Biochemist: The target is a DNA packaging protein from Brachyspira: MMTNVVTLTEFKKFLNLEGIDYDDDILQLALDSAISYCNKVNETEYKRIDCPPEVKYAILGLATHYFESKTGEASQSEKVALEGVHRLLAIAREKFTL

The starting antibody Fv, numbered sequentially along each chain, is: VH: QVQLQESGPGLVKPSETLSLTCTVSGFPVLFSNWHWVRQAPGKGLEWLGVIYLFGGTNYNTPFTSRLTISVDTSKNQFSLKLSSVTAADTAVYYCARWVAGQYSHWGQGTLVTVSS VL: EIVLTQSPDFQSVTPKEKVTITCRASQSVSNKLHWYQQKPDQSPKLLIKHASTLASGIPSRFSGSGSGTDFTLTINSLEAEDAATYYCQQDYSNIKTFGQGTKLEIK

Structure prediction before any mutation:
Amino acid sequence: MMTNVVTLTEFKKFLNLEGIDYDDDILQLALDSAISYCNKVNETEYKRIDCPPEVKYAILGLATHYFESKTGEASQSEKVALEGVHRLLAIAREKFTL
Amino acid sequence: QVQLQESGPGLVKPSETLSLTCTVSGFPVLFSNWHWVRQAPGKGLEWLGVIYLFGGTNYNTPFTSRLTISVDTSKNQFSLKLSSVTAADTAVYYCARWVAGQYSHWGQGTLVTVSS
Amino acid sequence: EIVLTQSPDFQSVTPKEKVTITCRASQSVSNKLHWYQQKPDQSPKLLIKHASTLASGIPSRFSGSGSGTDFTLTINSLEAEDAATYYCQQDYSNIKTFGQGTKLEIK
Repeated sequence: MMTNVVTLTEFKKFLNLEGIDYDDDILQLALDSAISYCNKVNETEYKRIDCPPEVKYAILGLATHYFESKTGEASQSEKVALEGVHRLLAIAREKFTL
Repeated sequence: QVQLQESGPGLVKPSETLSLTCTVSGFPVLFSNWHWVRQAPGKGLEWLGVIYLFGGTNYNTPFTSRLTISVDTSKNQFSLKLSSVTAADTAVYYCARWVAGQYSHWGQGTLVTVSS
Repeated sequence: EIVLTQSPDFQSVTPKEKVTITCRASQSVSNKLHWYQQKPDQSPKLLIKHASTLASGIPSRFSGSGSGTDFTLTINSLEAEDAATYYCQQDYSNIKTFGQGTKLEIK
């Protein structure tokens, strides 16, 4: 059975949006985009059962950045956000090669 | 449950640096936007600044030369340093989590008095 | 900097009356205007987000309206527990600002 490596429910919990549904389509798009990006960068289709914590947080952090950009909230530049994401993704690659 | 708790000295001498720490439990400090807000006695709320997820900062204009906000991931804390303080900096200082267009969590606040 | 100006600064009000508090922004903030309640010695508490959306657990006697530059918080049938200071706050800019506050007291 295939499930998302990070679910919308988990992402909403991360954002303290449990029980609030009015942005679900924007949240889902942000989450899907972040999953796709992190999988592509590390050339790995991460699975829910096997996703390293640093990759999970990279996904959540990038999805948060995408969501804040879509809603017009002031946030840091994409460059700064991606540098943080890439540092986390690199940790997962180093553990794999060892 | 996410919880925030301010800590630091309640009394700071003029011209010195005010230093406060917010300890975060139940959520990794690196992965949210964290704000400092203060309130002088009998006055309104004043936004000081934010540290964004992954570490960028933004400060309210009057504080850009005196304020530093930083994060310590090993202790799951973020901190405020305000240099060259005067009596005008006497206030209750709040740390707060900003997410999805709102302050989702606040610390209880800590009074800092600037006095000789 | 986006300045938020509330009116009135202070109001003494009889229970069960309707109370209206306004917030005027120095430039458009779209719907990125939020209302907080603060009781003495407590942290602020979110009442209304995005101009008009009631926060979870807030009584329906509270409502918000407006967009752009002119916003209103309404308390329909004031209760004794509503004695507090009320702040509007904008998040349209990356520099967040609060209104100066409106203190409500109960007669």

All structures and binding effects here are predicted, not measured.

What do heavy p.Phe27Tyr in CDR-H1 and heavy p.Leu53Asp in CDR-H2 do in the first trial?

Structural biologist: The starting antibody has no reliable placement on the target, so the old contacts are unknown. The pair comes out behind in the prediction, also without a reliable placement. The parent sequence, meaning the best so far, stays unchanged.

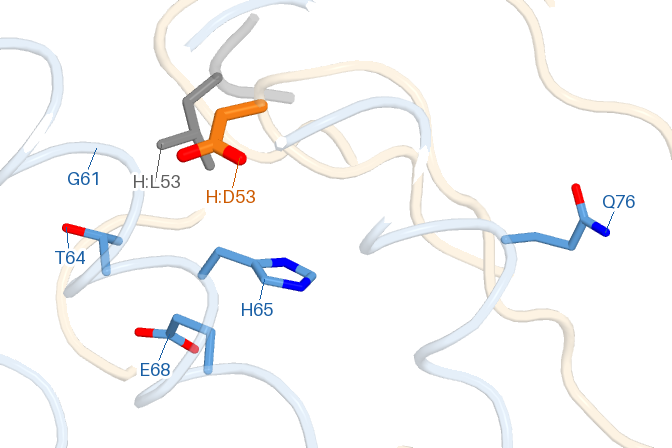
Heavy p.Leu53Asp with target Gly61, Thr64 and Glu68; the old side chain is gray, the new one orange and target residues blue. In every panel, a dashed line is a polar contact in that particular model; the text goes by what most predictions agree on, which may be fewer bonds.

Biochemist: What about heavy p.Phe31Tyr with p.Asn33Arg, both in CDR-H1?

Structural biologist: Neither old residue has known partners. This variant also falls behind. It adds a hydroxyl and a positive charge, but its position is too uncertain to blame either.

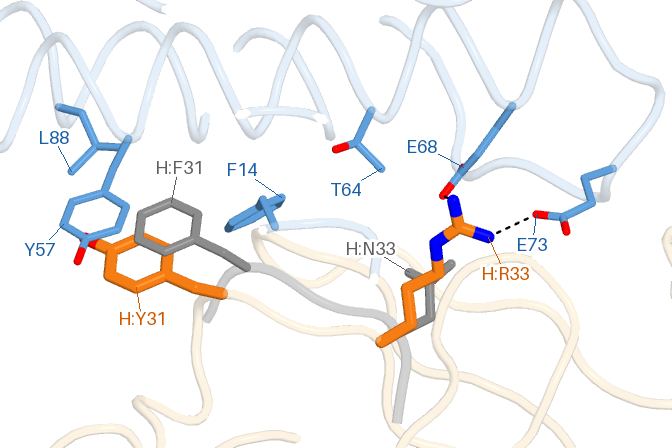
Heavy p.Phe31Tyr and p.Asn33Arg with target Phe14, Tyr57 and Glu68.

Biochemist: And heavy p.Tyr52His in CDR-H2?

Structural biologist: The tyrosine's contacts are undefined. The prediction puts the smaller, more polar histidine behind, with no dependable structure to say why.

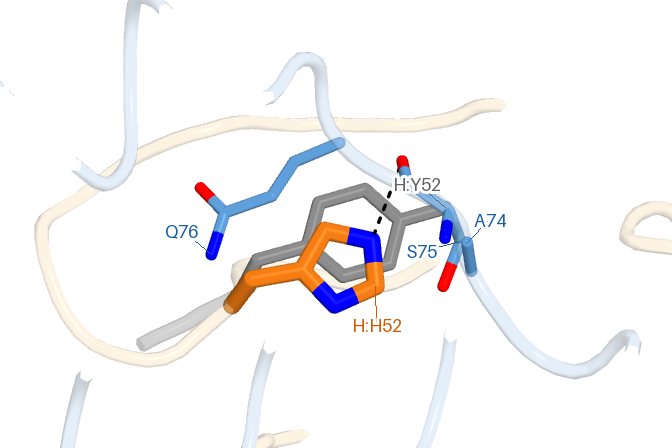
Heavy p.Tyr52His with target Ala74, Ser75 and Gln76.

Biochemist: How about heavy p.Phe54Thr in CDR-H2 with p.Arg97Gly in CDR-H3?

Structural biologist: I can't assign contacts to either original residue. The trial comes out behind. An aromatic ring and a charge disappear together, and the placement remains unresolved.

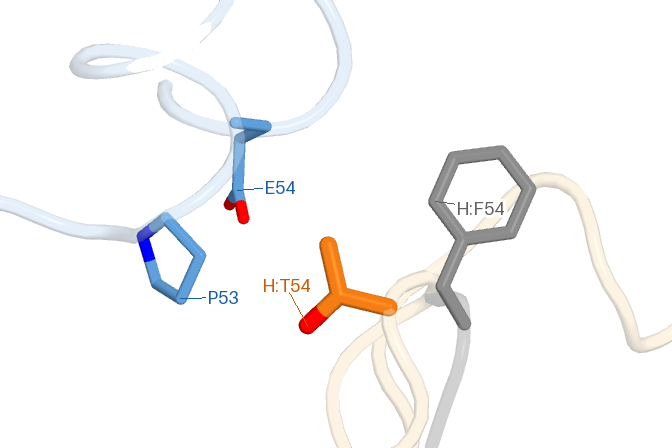
Heavy p.Phe54Thr with target Pro53 and Glu54, the old binder overlaid on the new pose.

Biochemist: And heavy p.Phe54Arg alone?

Structural biologist: That ring's partners are still unknown. Arginine finishes behind as well, and the modelled complex is too doubtful to interpret.

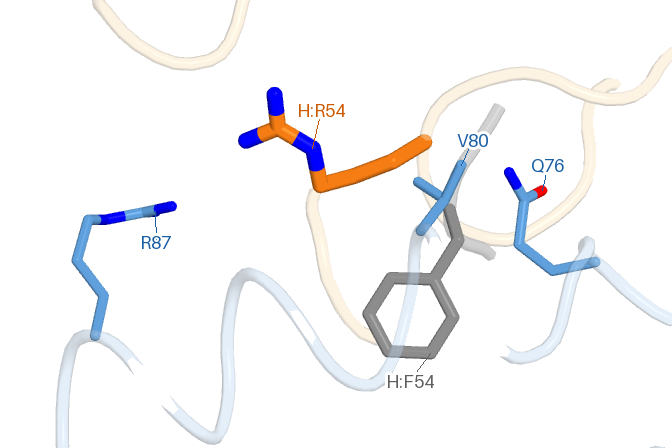
Heavy p.Phe54Arg with target Gln76, Val80 and Arg87, the old binder overlaid on the new pose.

Biochemist: What happens with heavy p.Asn33His and p.Arg97Leu?

Structural biologist: Again, there are no trustworthy starting contacts. The pair trails the parent sequence, still the starting antibody, and offers no clearer interface.

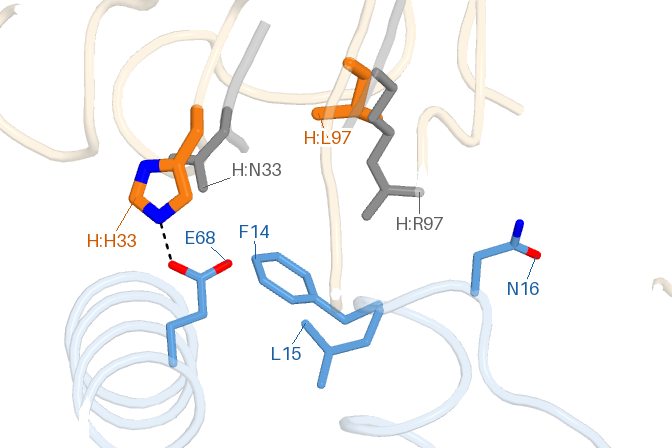
Heavy p.Asn33His and p.Arg97Leu with target Phe14, Leu15, Asn16 and Glu68.

Biochemist: And heavy p.Phe31Met?

Structural biologist: The phenylalanine has no assignable partners. Methionine comes out far ahead in the prediction and enters the parent sequence. The antibody now has a credible placement, with heavy Met31 against target Phe14 and Tyr57. A flexible, nonpolar chain probably fits these rings more easily than another rigid ring does.

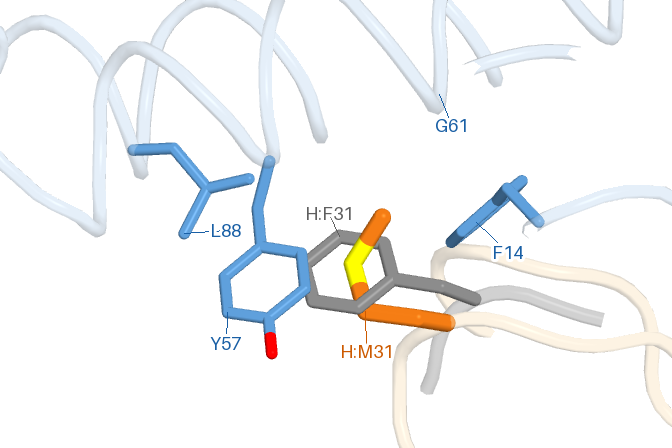
Heavy p.Phe31Met with target Phe14, Tyr57, Gly61 and Leu88.

Biochemist: What about heavy p.Gly101Ser in CDR-H3 with light p.Asn94Lys in CDR-L3?

Structural biologist: The glycine's backbone hydrogen-bonds to target Glu73, and the asparagine rests on target Ala74. The pair comes out ahead, and both edits carry forward. Serine now bonds to Glu73 and lysine keeps the Ala74 contact, though heavy Gly56 loses its backbone bond to target Gln76. A hydroxyl donor and added positive charge may both suit this acidic neighborhood, but their effects aren't separated.

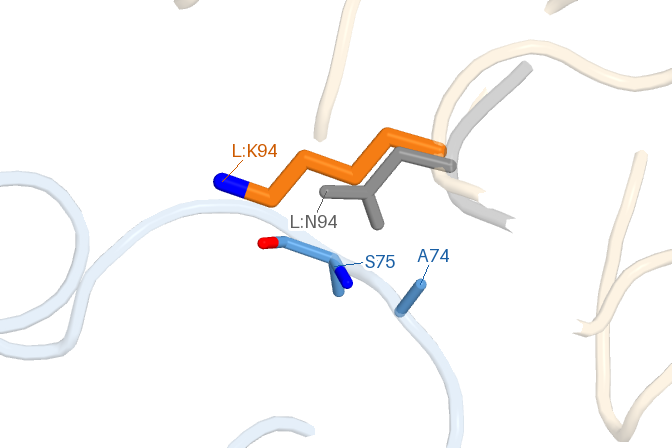
Light p.Asn94Lys with target Ala74 and Ser75.

Biochemist: How does heavy p.Phe27Met fare?

Structural biologist: The old ring lies against target Phe14. Methionine lands behind. It still touches Phe14, so the difference may be that two aromatic rings pack better here.

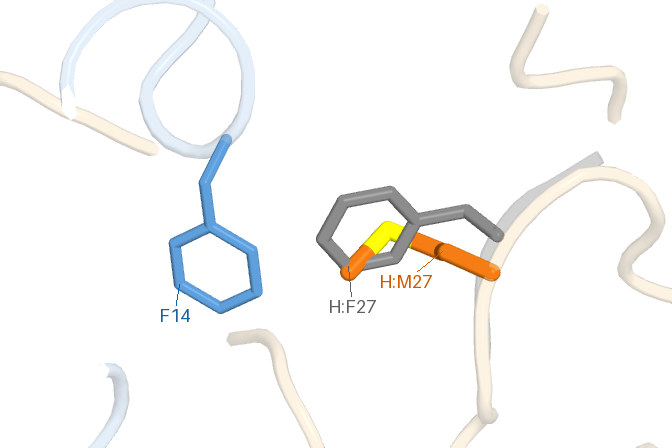
Heavy p.Phe27Met with target Phe14.

Biochemist: And heavy p.Met31Phe with light p.Ser30Gly in CDR-L1?

Structural biologist: The methionine touches target Phe14 and Tyr57; the serine has no lasting target contact. The prediction places this pair far behind. Phenylalanine keeps both partners and adds target Leu88, while glycine stays unengaged, so the contacts alone don't explain it. The ring may fit awkwardly, consistent with the earlier single edit there.

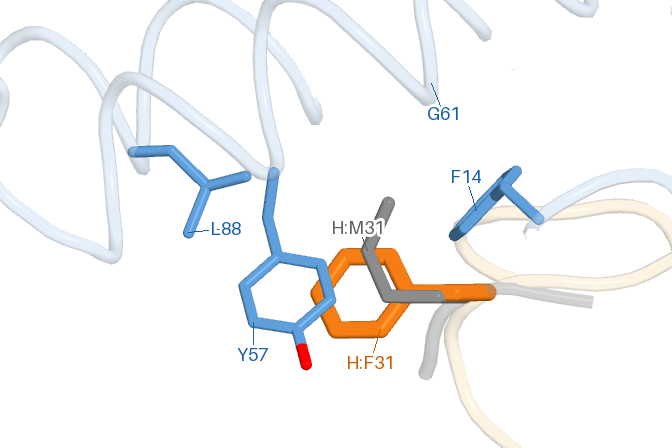
Heavy p.Met31Phe with target Phe14, Tyr57 and Leu88.

Biochemist: What does heavy p.Leu53His do?

Structural biologist: Leucine sits against target Gly61 and Thr64, with a backbone hydrogen bond to target Gln76. Histidine comes out behind. It keeps that bond but loses the packing, and heavy Phe54 loses its backbone bond to target Arg87. This helix face seems to prefer an aliphatic side chain.

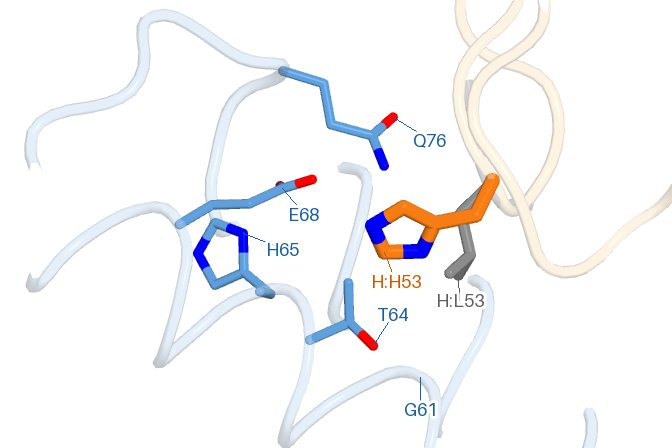
Heavy p.Leu53His with target Gly61, Thr64 and Gln76.

Biochemist: And light p.Lys49Met, in the framework?

Structural biologist: The lysine grazes target Tyr22. The edit falls behind. Methionine meets target Ile20 and heavy Gln102 gains hydrogen bonds to target Asn16, but heavy Leu53 leaves target Thr64. That loss, or removing a positive charge near an acidic loop, may outweigh the gains.

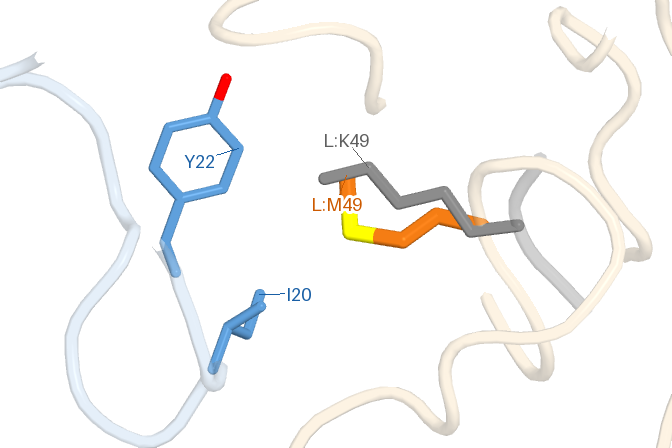
Light p.Lys49Met with target Ile20 and Tyr22.

Biochemist: What about heavy p.Met31Phe with p.Ser101Gly?

Structural biologist: Methionine contacts target Phe14 and Tyr57, and serine bonds to target Glu73. Together the edits come out far behind. Phenylalanine trades Phe14 for target Leu88, and glycine reaches Glu73 through its backbone. Hydrogen bonds from heavy Phe54 to target Arg87 and heavy Trp98 to Glu73 vanish, suggesting a wider disturbance that either edit could cause.

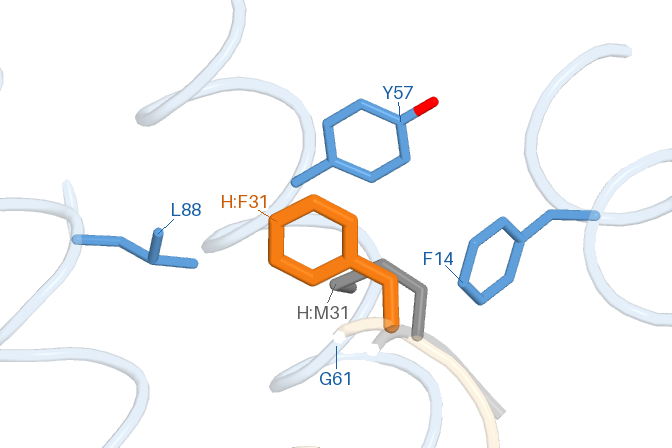
Heavy p.Met31Phe with target Phe14, Tyr57 and Leu88.

Biochemist: And heavy p.Val99Phe in CDR-H3?

Structural biologist: Valine nestles against target Leu15. Phenylalanine drops far behind in the prediction, and the antibody can no longer be placed reliably. The ring is probably too large for the space.

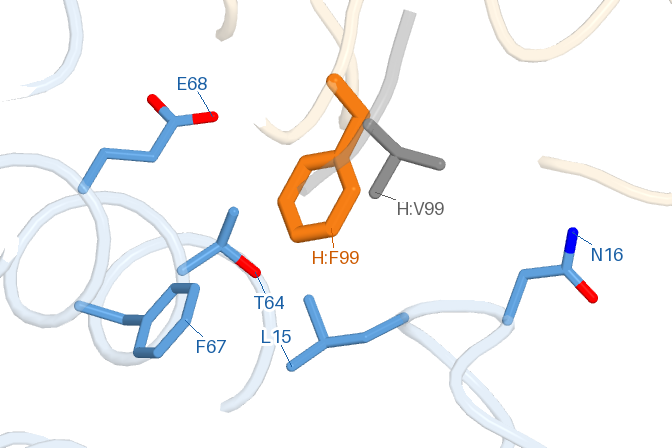
Heavy p.Val99Phe with target Leu15, Thr64 and Phe67.

Biochemist: How about light p.Asp91Leu and p.Tyr92Arg in CDR-L3?

Structural biologist: The aspartate sits near target Glu73, negative beside negative, and the tyrosine brushes target Ala74. This pair comes out ahead and joins the parent sequence. Leucine only skims Glu73 and Ala74, and arginine skims Ala74. However, light Lys96 gains a salt bridge to Glu73, and light Lys94 reaches target Ser75. Relief of charge repulsion is plausible, though neither edit is tested alone.

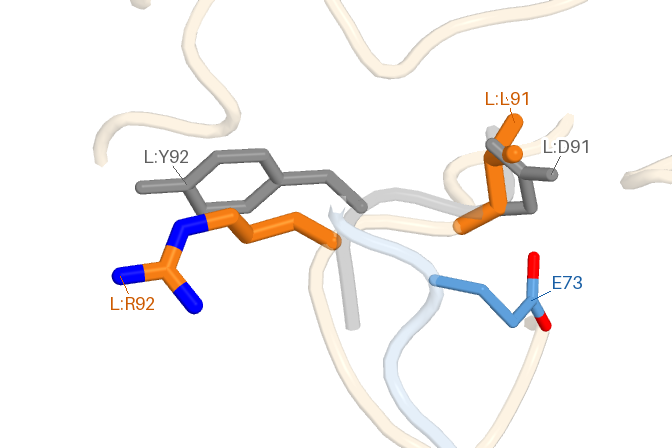
Light p.Asp91Leu and p.Tyr92Arg with target Glu73.

Biochemist: And heavy p.Ala100Leu in CDR-H3 with light p.Lys96Ser in CDR-L3?

Structural biologist: Alanine touches target Leu17; lysine makes that salt bridge and bonds to the backbone of target Ala74. The variant ends up far behind. Leucine adds target Leu15 and Phe67 and a backbone bond to target Glu68, and the heavy Gly55 backbone bonds to target Gln76. But serine loses both lysine contacts, heavy Asn33 loses its bond to Glu68, and heavy Leu53 leaves target Gly61 and Thr64. The missing charge, crowding by leucine, or both could be responsible.

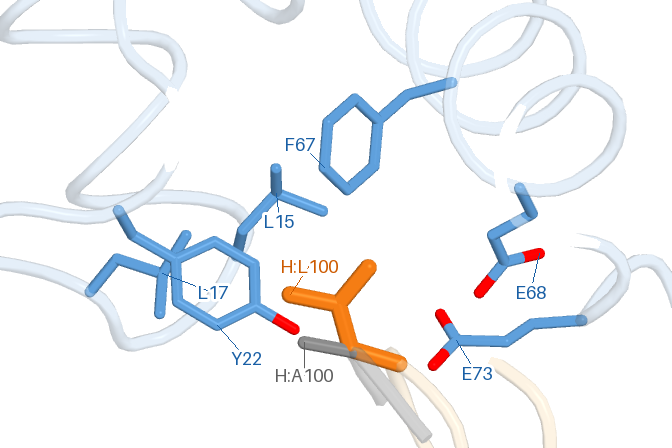
Heavy p.Ala100Leu with target Leu15, Leu17, Phe67 and Glu68.

Biochemist: What of heavy p.Gly56Tyr in CDR-H2 with p.Ser101Asp?

Structural biologist: Glycine lightly touches target Gln76, and serine bonds to target Glu73. The prediction leaves this pair far behind. Tyrosine reaches target Val80, but aspartate holds no stable contact. Heavy Tyr52 loses Gln76, heavy Phe54 its bond to target Arg87, and light Lys94 its packing with target Ala74. Glu73 probably repels the aspartate, though tyrosine's bulk may contribute.

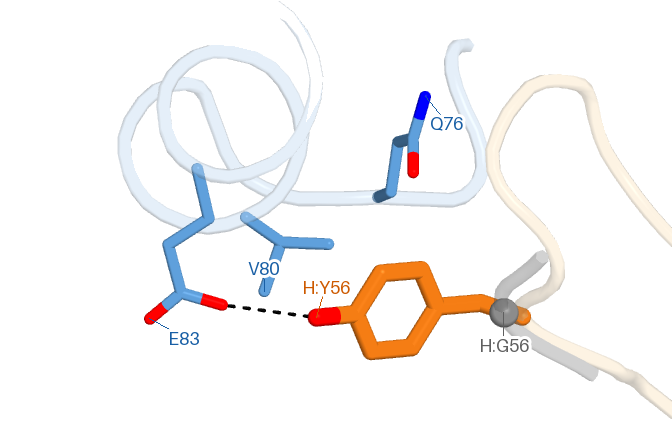
Heavy p.Gly56Tyr with target Gln76, Val80 and Glu83.

Biochemist: And heavy p.Phe54Leu with light p.Ser93Ile in CDR-L3?

Structural biologist: Phenylalanine covers target Gly61, Ala81, Gly84, Val85 and Leu88, its backbone bonding to Arg87; serine grazes target Ala74. The pair comes out about level, so the parent sequence stays. Leucine loses Gly61 and Ala81 but keeps the rest, isoleucine still grazes Ala74, and heavy Gly56 regains its backbone bond to target Gln76. Leucine apparently preserves enough nonpolar packing, unless the other changes compensate.

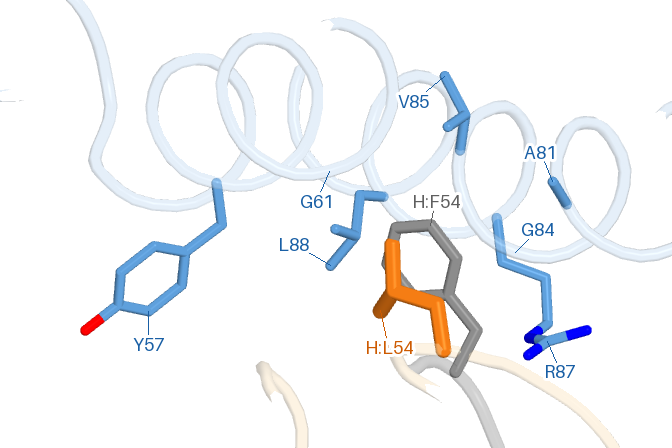
Heavy p.Phe54Leu with target Gly61, Ala81, Gly84, Val85 and Leu88.

Biochemist: Which design is best overall?

Structural biologist: It carries heavy p.Phe31Met and p.Gly101Ser with light p.Asp91Leu, p.Tyr92Arg and p.Asn94Lys. It comes out far ahead of the start, with a confidently predicted interface: VH: QVQLQESGPGLVKPSETLSLTCTVSGFPVLMSNWHWVRQAPGKGLEWLGVIYLFGGTNYNTPFTSRLTISVDTSKNQFSLKLSSVTAADTAVYYCARWVASQYSHWGQGTLVTVSS VL: EIVLTQSPDFQSVTPKEKVTITCRASQSVSNKLHWYQQKPDQSPKLLIKHASTLASGIPSRFSGSGSGTDFTLTINSLEAEDAATYYCQQLRSKIKTFGQGTKLEIK

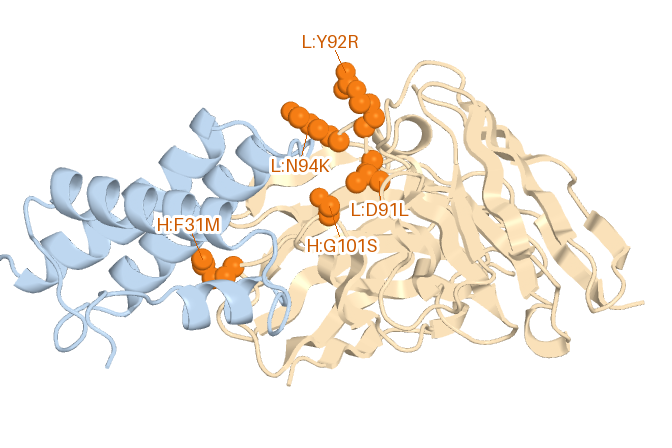
The final complex, with the target pale blue, the binder pale orange and side chains differing from the start as orange spheres.

Biochemist: So what does this target want from a binder?

Structural biologist: The predictions favor well-fitted nonpolar side chains on its helices. That means flexible methionine at heavy 31 against target Phe14 and Tyr57, phenylalanine at heavy 27, leucine at heavy 53, and a sizable hydrophobic residue at heavy 54 over target Gly84, Val85 and Leu88. Compact heavy Val99 and Ala100 suit target Leu15 and Leu17.

Around target Glu73, they favor hydrogen-bond donors and positive charge, supplied by heavy Trp98, heavy Ser101 and light Lys96. Heavy Asn33, heavy Arg97 and light Lys49 add hydrogen bonds to target Glu68, the Phe14 backbone and Tyr22, respectively.

They disfavor aromatic rings at heavy 31 and 99 and polar replacements at heavy 53. Paired edits also argue against acids near target Glu73 and against losing its salt bridge. Extra contacts alone don't ensure better predicted binding, especially when existing ones are lost.